# Tuning a nanobody against an AIG2-like domain from Mucilaginibacter

The starting design was a 121-residue nanobody (VHH) directed at a gamma-glutamylcyclotransferase AIG2-like domain-containing protein from Mucilaginibacter. All structures and binding effects here were computed, and none was measured experimentally.

Target sequence: MEYLFVYGTLLKHFNHKARQPVEEHLQFISNATVKGALYDLGNYPGYVEKEPGEVKGEIYLISEIDKVFEVLDVYEGLFNDDPEYIRNKIAVQLPGGEEIESWIYTFRQQLRPEHKRIIDGDYIAYVNKG

Starting nanobody: QVQLVESGGRLVQTGGSLRLSCAASGDTFSISTMGWFRQAPGKEREFVAAIAWLLGVTYYADSVAGRFTISRDNAKNTVALQMNSLKPEDTAIYYCAAGVLRRARRGRRYWGQGTQVTVSS

Modelled complex:
Amino acid sequence: MEYLFVYGTLLKHFNHKARQPVEEHLQFISNATVKGALYDLGNYPGYVEKEPGEVKGEIYLISEIDKVFEVLDVYEGLFNDDPEYIRNKIAVQLPGGEEIESWIYTFRQQLRPEHKRIIDGDYIAYVNKG
Amino acid sequence: QVQLVESGGRLVQTGGSLRLSCAASGDTFSISTMGWFRQAPGKEREFVAAIAWLLGVTYYADSVAGRFTISRDNAKNTVALQMNSLKPEDTAIYYCAAGVLRRARRGRRYWGQGTQVTVSS
């Protein structure tokens, strides 16, 4: 079984058009969290794995993994010459305390002074305050 | 393991049209995305268009949206770029690119050698 953890513009709340071609292949499982930090990169957030903190998001079961990722990888800029993100696996913590391995898009460029940390790791709450 | 050969670049006048083609060979079963980039003299290479291989979802840079159309032929492992309403600023070397999904971590990307498009006033 393959899972996807989302924490930013792909959250169900935003209903982003990038989800539309693959919506039938993403089954919502639960809210979940991952260890790490979340940053505001301008108009979208970035997850940074090797920093202390907690990031809130949603975990989905993937059917048709190749179809999902050929779409989402382009949306996340992985087809570009100098991608901001990579796609990797991490441990995701479920509400009942279980951990599962999930795919995530991780920010892998150098952080800049204008990139502000989202302290509570909650992108929906962050966007609603602004 | 993937080889890409572009064709179709030439000199055209402003307002004209041109169709580029790119053929993939080698280990093409694992191609997830194909697309086009371009590089004008003295500028960085920039994204032009891409198409997701299985679902056919297309992506365009703002500068070409509405003028260029990317299409694919999965049976021939080819991608084409139809360029209409060409402008002098479209002058560049156009590179075909193919992305290959890797299950473990990162995709790999392959490049063609490029084809020259020149749009004259």

Numbering is sequential along each chain, with no antibody scheme. The nanobody's CDR2 lay along a target helix, touching K67, E70, V71 and V74. Binder T33, F37, A50, A97 and R109 gathered around the target's loop residue F79, and framework R45 formed a salt bridge with target D81. Each step was compared with the reference, meaning the best design up to that point.

## Step 1: G35S

G35S in CDR1 was expected to reduce affinity sharply and was discarded. The glycine had only grazed target F79, and with serine no reliable binding pose emerged. Even a small side chain may have been unwelcome there.

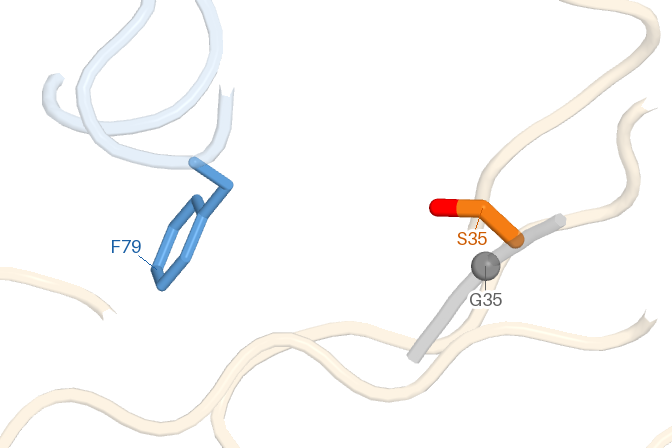
G35S beside target F79, with the old side chain in gray, the new one in orange and target residues in blue. Throughout, dashed lines are the polar contacts of just the one model drawn; the discussion ignores those that don't recur across predictions.

## Step 2: L55Y

The L55Y variant was expected to be a much weaker binder, so leucine stayed. This CDR2 residue had rested against target K67 and V71 while its backbone hydrogen-bonded to E70. The tyrosine version could not be placed with confidence, leaving the ring's bulk as only a possible cause.

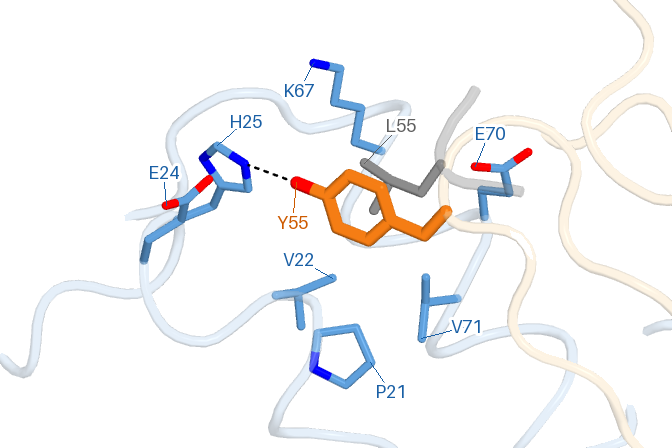
L55Y with target P21, V22, E24, H25, K67, E70 and V71.

## Step 3: M34Y

M34Y in CDR1 was predicted to leave binding about the same and was not kept. Both side chains merely brushed target F79. Binder Y59 picked up a contact with target V71, without evident benefit.

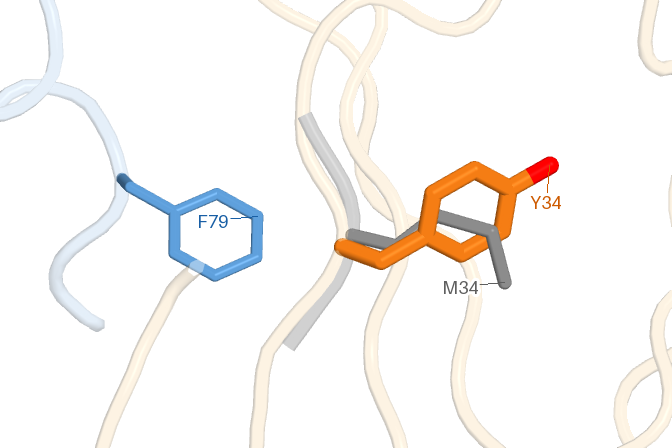
M34Y near target F79.

## Step 4: L54D

L54D in CDR2 was predicted to weaken binding greatly, and the starting design remained the reference. Leucine had lain against target D66, K67 and E70, with a backbone hydrogen bond to E70. Aspartate gave no dependable pose, plausibly because it traded nonpolar packing for a negative charge beside two acidic residues.

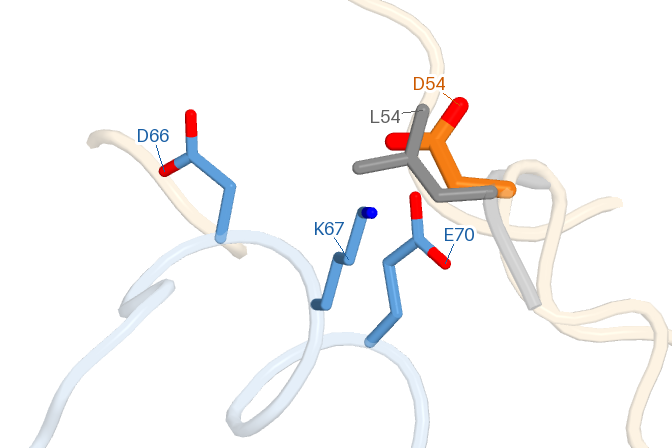
L54D with target D66, K67 and E70.

## Step 5: G56D

G56D, also in CDR2, was far inferior by the score and was dropped. Glycine had hardly touched target E70, and the variant's pose was uncertain, so contacts offered little explanation. The loop may have needed glycine's backbone freedom, or the charge may have been unsuitable near E70.

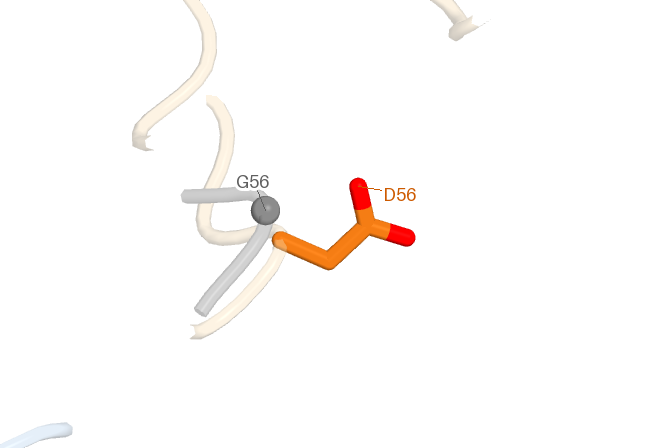
G56D, with no target residue close enough to be drawn.

## Step 6: R105E

R105E in CDR3 was expected to enhance affinity and became the new reference. Arginine had touched target N88 but sat near the like charge of target R108. Glutamate formed a salt bridge with R108, packed against I86 and made a backbone-to-backbone hydrogen bond with R87. Turning repulsion into attraction probably helped the loop settle against this strand.

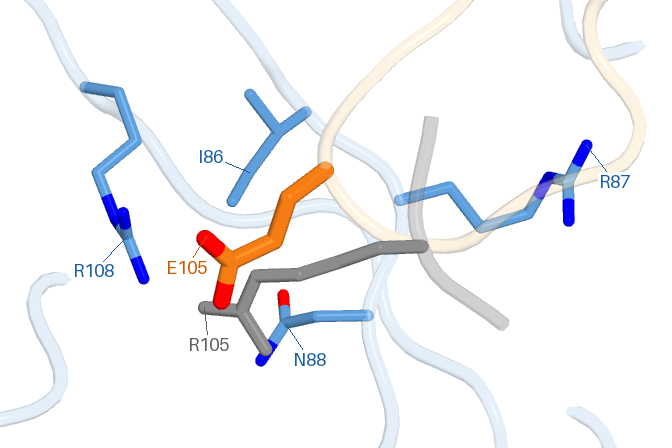
R105E with target I86, R87, N88 and R108.

## Step 7: Y59F

Adding Y59F in CDR2 was predicted to strengthen binding greatly, and it was carried forward. Tyrosine had hydrogen-bonded to the backbone of target V71 and leaned on V74. Phenylalanine gave up that bond but packed against V71, V74 and Y75. A buried hydroxyl must repay the cost of leaving water, and this patch apparently suited a plain nonpolar ring better.

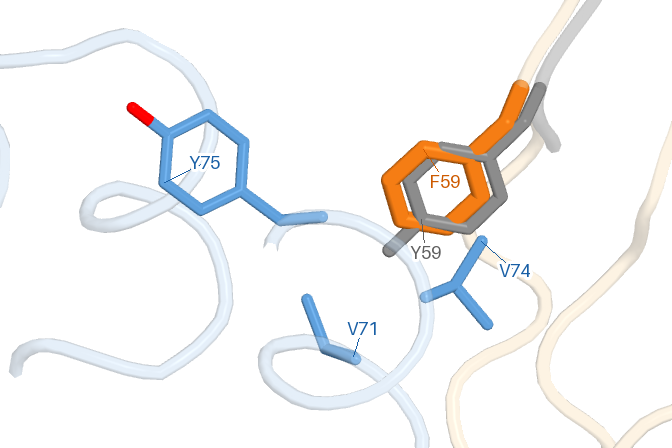
Y59F with target V71, V74 and Y75.

## Step 8: T33V

T33V in CDR1 was superior by the score and joined R105E and Y59F in the reference. Both residues contacted target V74 and F79. Valine has nearly threonine's shape, with a methyl in place of the hydroxyl, so it likely matched these nonpolar neighbours better. The predicted gain came although binder R109 lost its hydrogen bond to the target's N80 backbone and binder W111 left target D81.

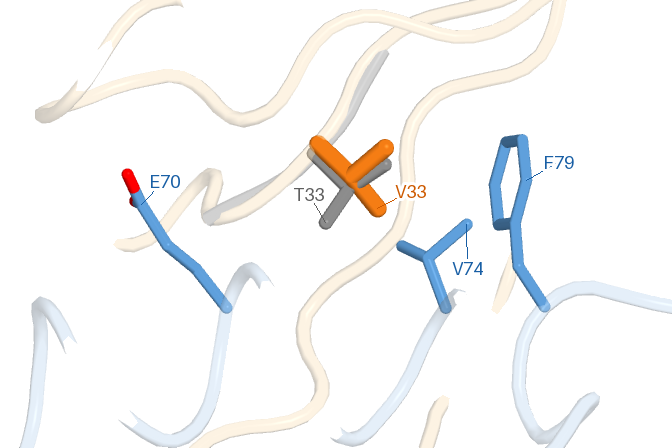
T33V with target E70, V74 and F79.

## Step 9: L55Y

On the updated reference, L55Y was expected to reduce affinity severely and was rejected. Tyrosine kept leucine's contact with target K67 and backbone bond to E70, added packing against V22, H25 and V71, and hydrogen-bonded to H25. The two contacts lost in step 8 also returned. However, binder L54 left target D66, and binder R109 lost its salt bridge to D81. The ring may have shifted the whole fit, and its extra contacts did not compensate.

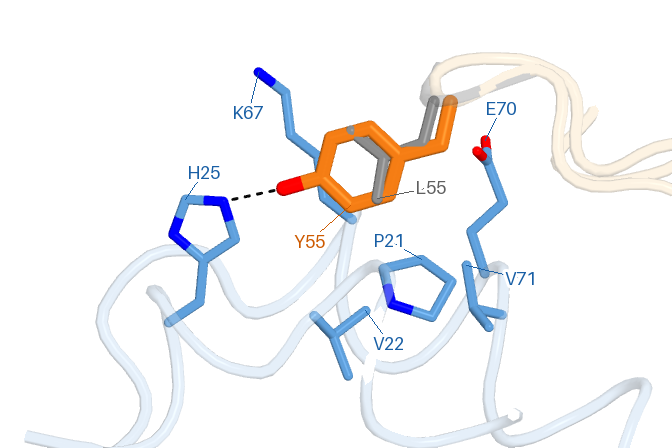
L55Y with target P21, V22, H25, K67, E70 and V71.

## Step 10: V33Y

V33Y was expected to make a far weaker binder, so valine remained. Tyrosine still touched target V74 and F79, and new contacts with E70, V71 and N80 appeared elsewhere. But binder A50 and A97 both came away from F79, and L55 lost its backbone bond to E70. The larger side chain probably crowded the space around F79.

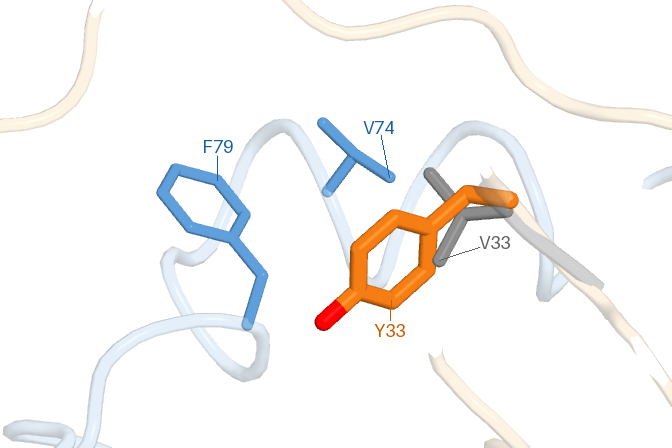
V33Y with target V74 and F79.

## Step 11: G35S

Applied to the current reference, G35S was predicted to weaken binding and was not adopted. Serine made no lasting target contact, where glycine had skimmed F79. Binder F37 lost target F79 and N80, and A50 lost F79, although R102 gained a salt bridge with target D66. Together with step 1, this suggested that glycine left room for F79 to nestle in.

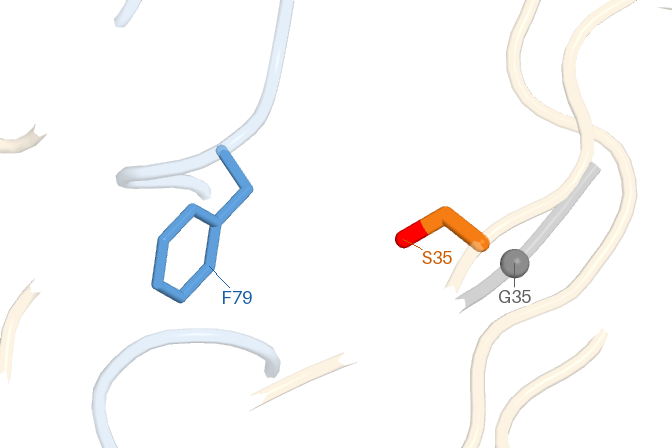
G35S near target F79.

## Step 12: L55F

L55F was markedly inferior by the score, and the reference stood. Phenylalanine preserved the contact with target K67 and the backbone bond to E70, but binder F59 lost target Y75. That small change hardly explained so large a drop. Since both aromatics fared badly, ring size or shape seemed a likelier problem than tyrosine's hydroxyl.

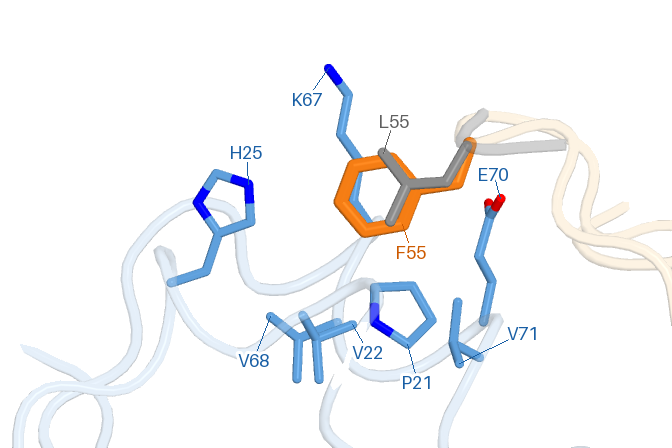
L55F with target P21, V22, H25, K67, V68, E70 and V71.

## Step 13: F59M

F59M was expected to reduce affinity substantially, so phenylalanine was retained. Methionine reached only target V74, giving up V71 and Y75, even as binder R109 and W111 regained their contacts with N80 and D81. Being nonpolar was apparently not enough, as the flexible chain covered less of the patch than the flat ring.

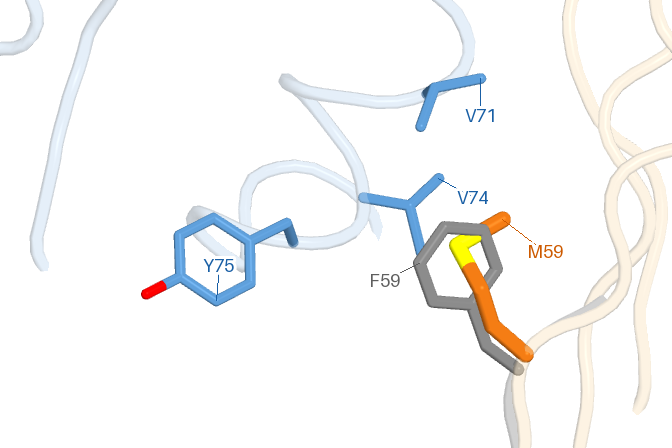
F59M with target V71, V74 and Y75.

## Step 14: L101N

L101N in CDR3 left predicted affinity essentially unchanged and was not taken forward. Leucine had packed against target D73 and hydrogen-bonded through its backbone to R87. Asparagine hydrogen-bonded to both, suggesting an even trade of packing for polar contact.

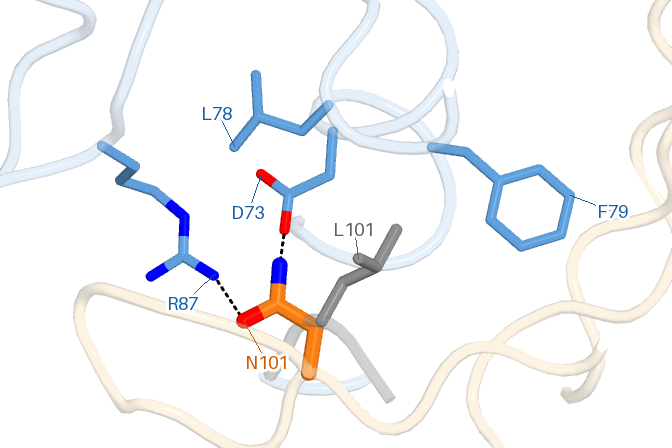
L101N with target D73, L78, F79 and R87.

## Step 15: R109L

R109L in CDR3 was about level by the score, and arginine stayed. It had contacted target F79 and D81, with a hydrogen bond to the F79 backbone and a salt bridge to D81. Leucine packed against F79 and N80 instead. Binder W111 gained packing and a hydrogen bond with D81, perhaps compensating, while F37 lost N80.

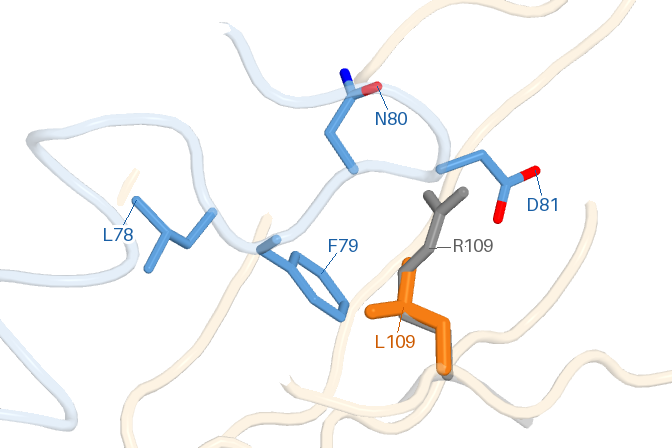
R109L with target L78, F79, N80 and D81.

## The resulting design

The best design overall carried T33V + Y59F + R105E. It had a confidently modelled interface and was expected to be a much stronger binder than the start.

Final nanobody: QVQLVESGGRLVQTGGSLRLSCAASGDTFSISVMGWFRQAPGKEREFVAAIAWLLGVTFYADSVAGRFTISRDNAKNTVALQMNSLKPEDTAIYYCAAGVLRRAERGRRYWGQGTQVTVSS

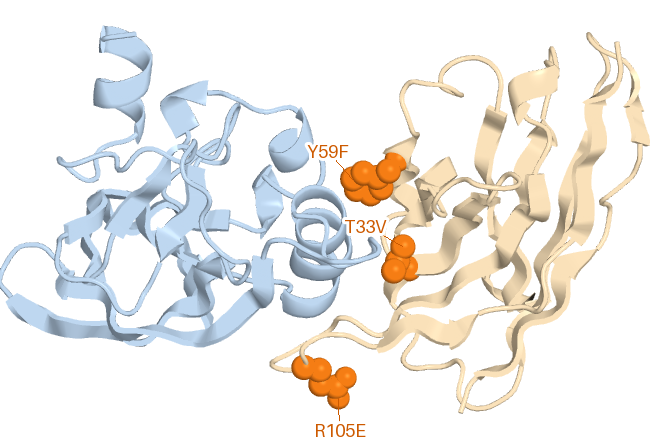
The whole final complex, with the target in pale blue, the binder in pale orange and side chains that differ from the start as orange spheres.

## What this target wants

The predictions favored snug nonpolar packing on the target's V71, V74, Y75 and F79. On the binder, that meant phenylalanine at 59, compact valine at 33 and glycine at 35, with F37, A50 and A97 surrounding target F79. Leucines at 54 and 55, followed by G56, suited the helix, where the CDR2 backbone hydrogen-bonded to target E70.

Around that core, binder R45 paired with target D81, R102 with E70, and R103 with D66. Glutamate was favored over arginine at 105, although its salt bridge to target R108 was not among the final model's contacts and binder R106 lay near that positive charge. Positions 34, 101 and 109 tolerated the one substitution tried at each.

The predictions argued against aromatic rings at 33 or 55, serine at 35, aspartate at 54 or 56, and methionine or the original tyrosine at 59. They favored preserving the fit around target F79 and the helix over simply collecting more contacts.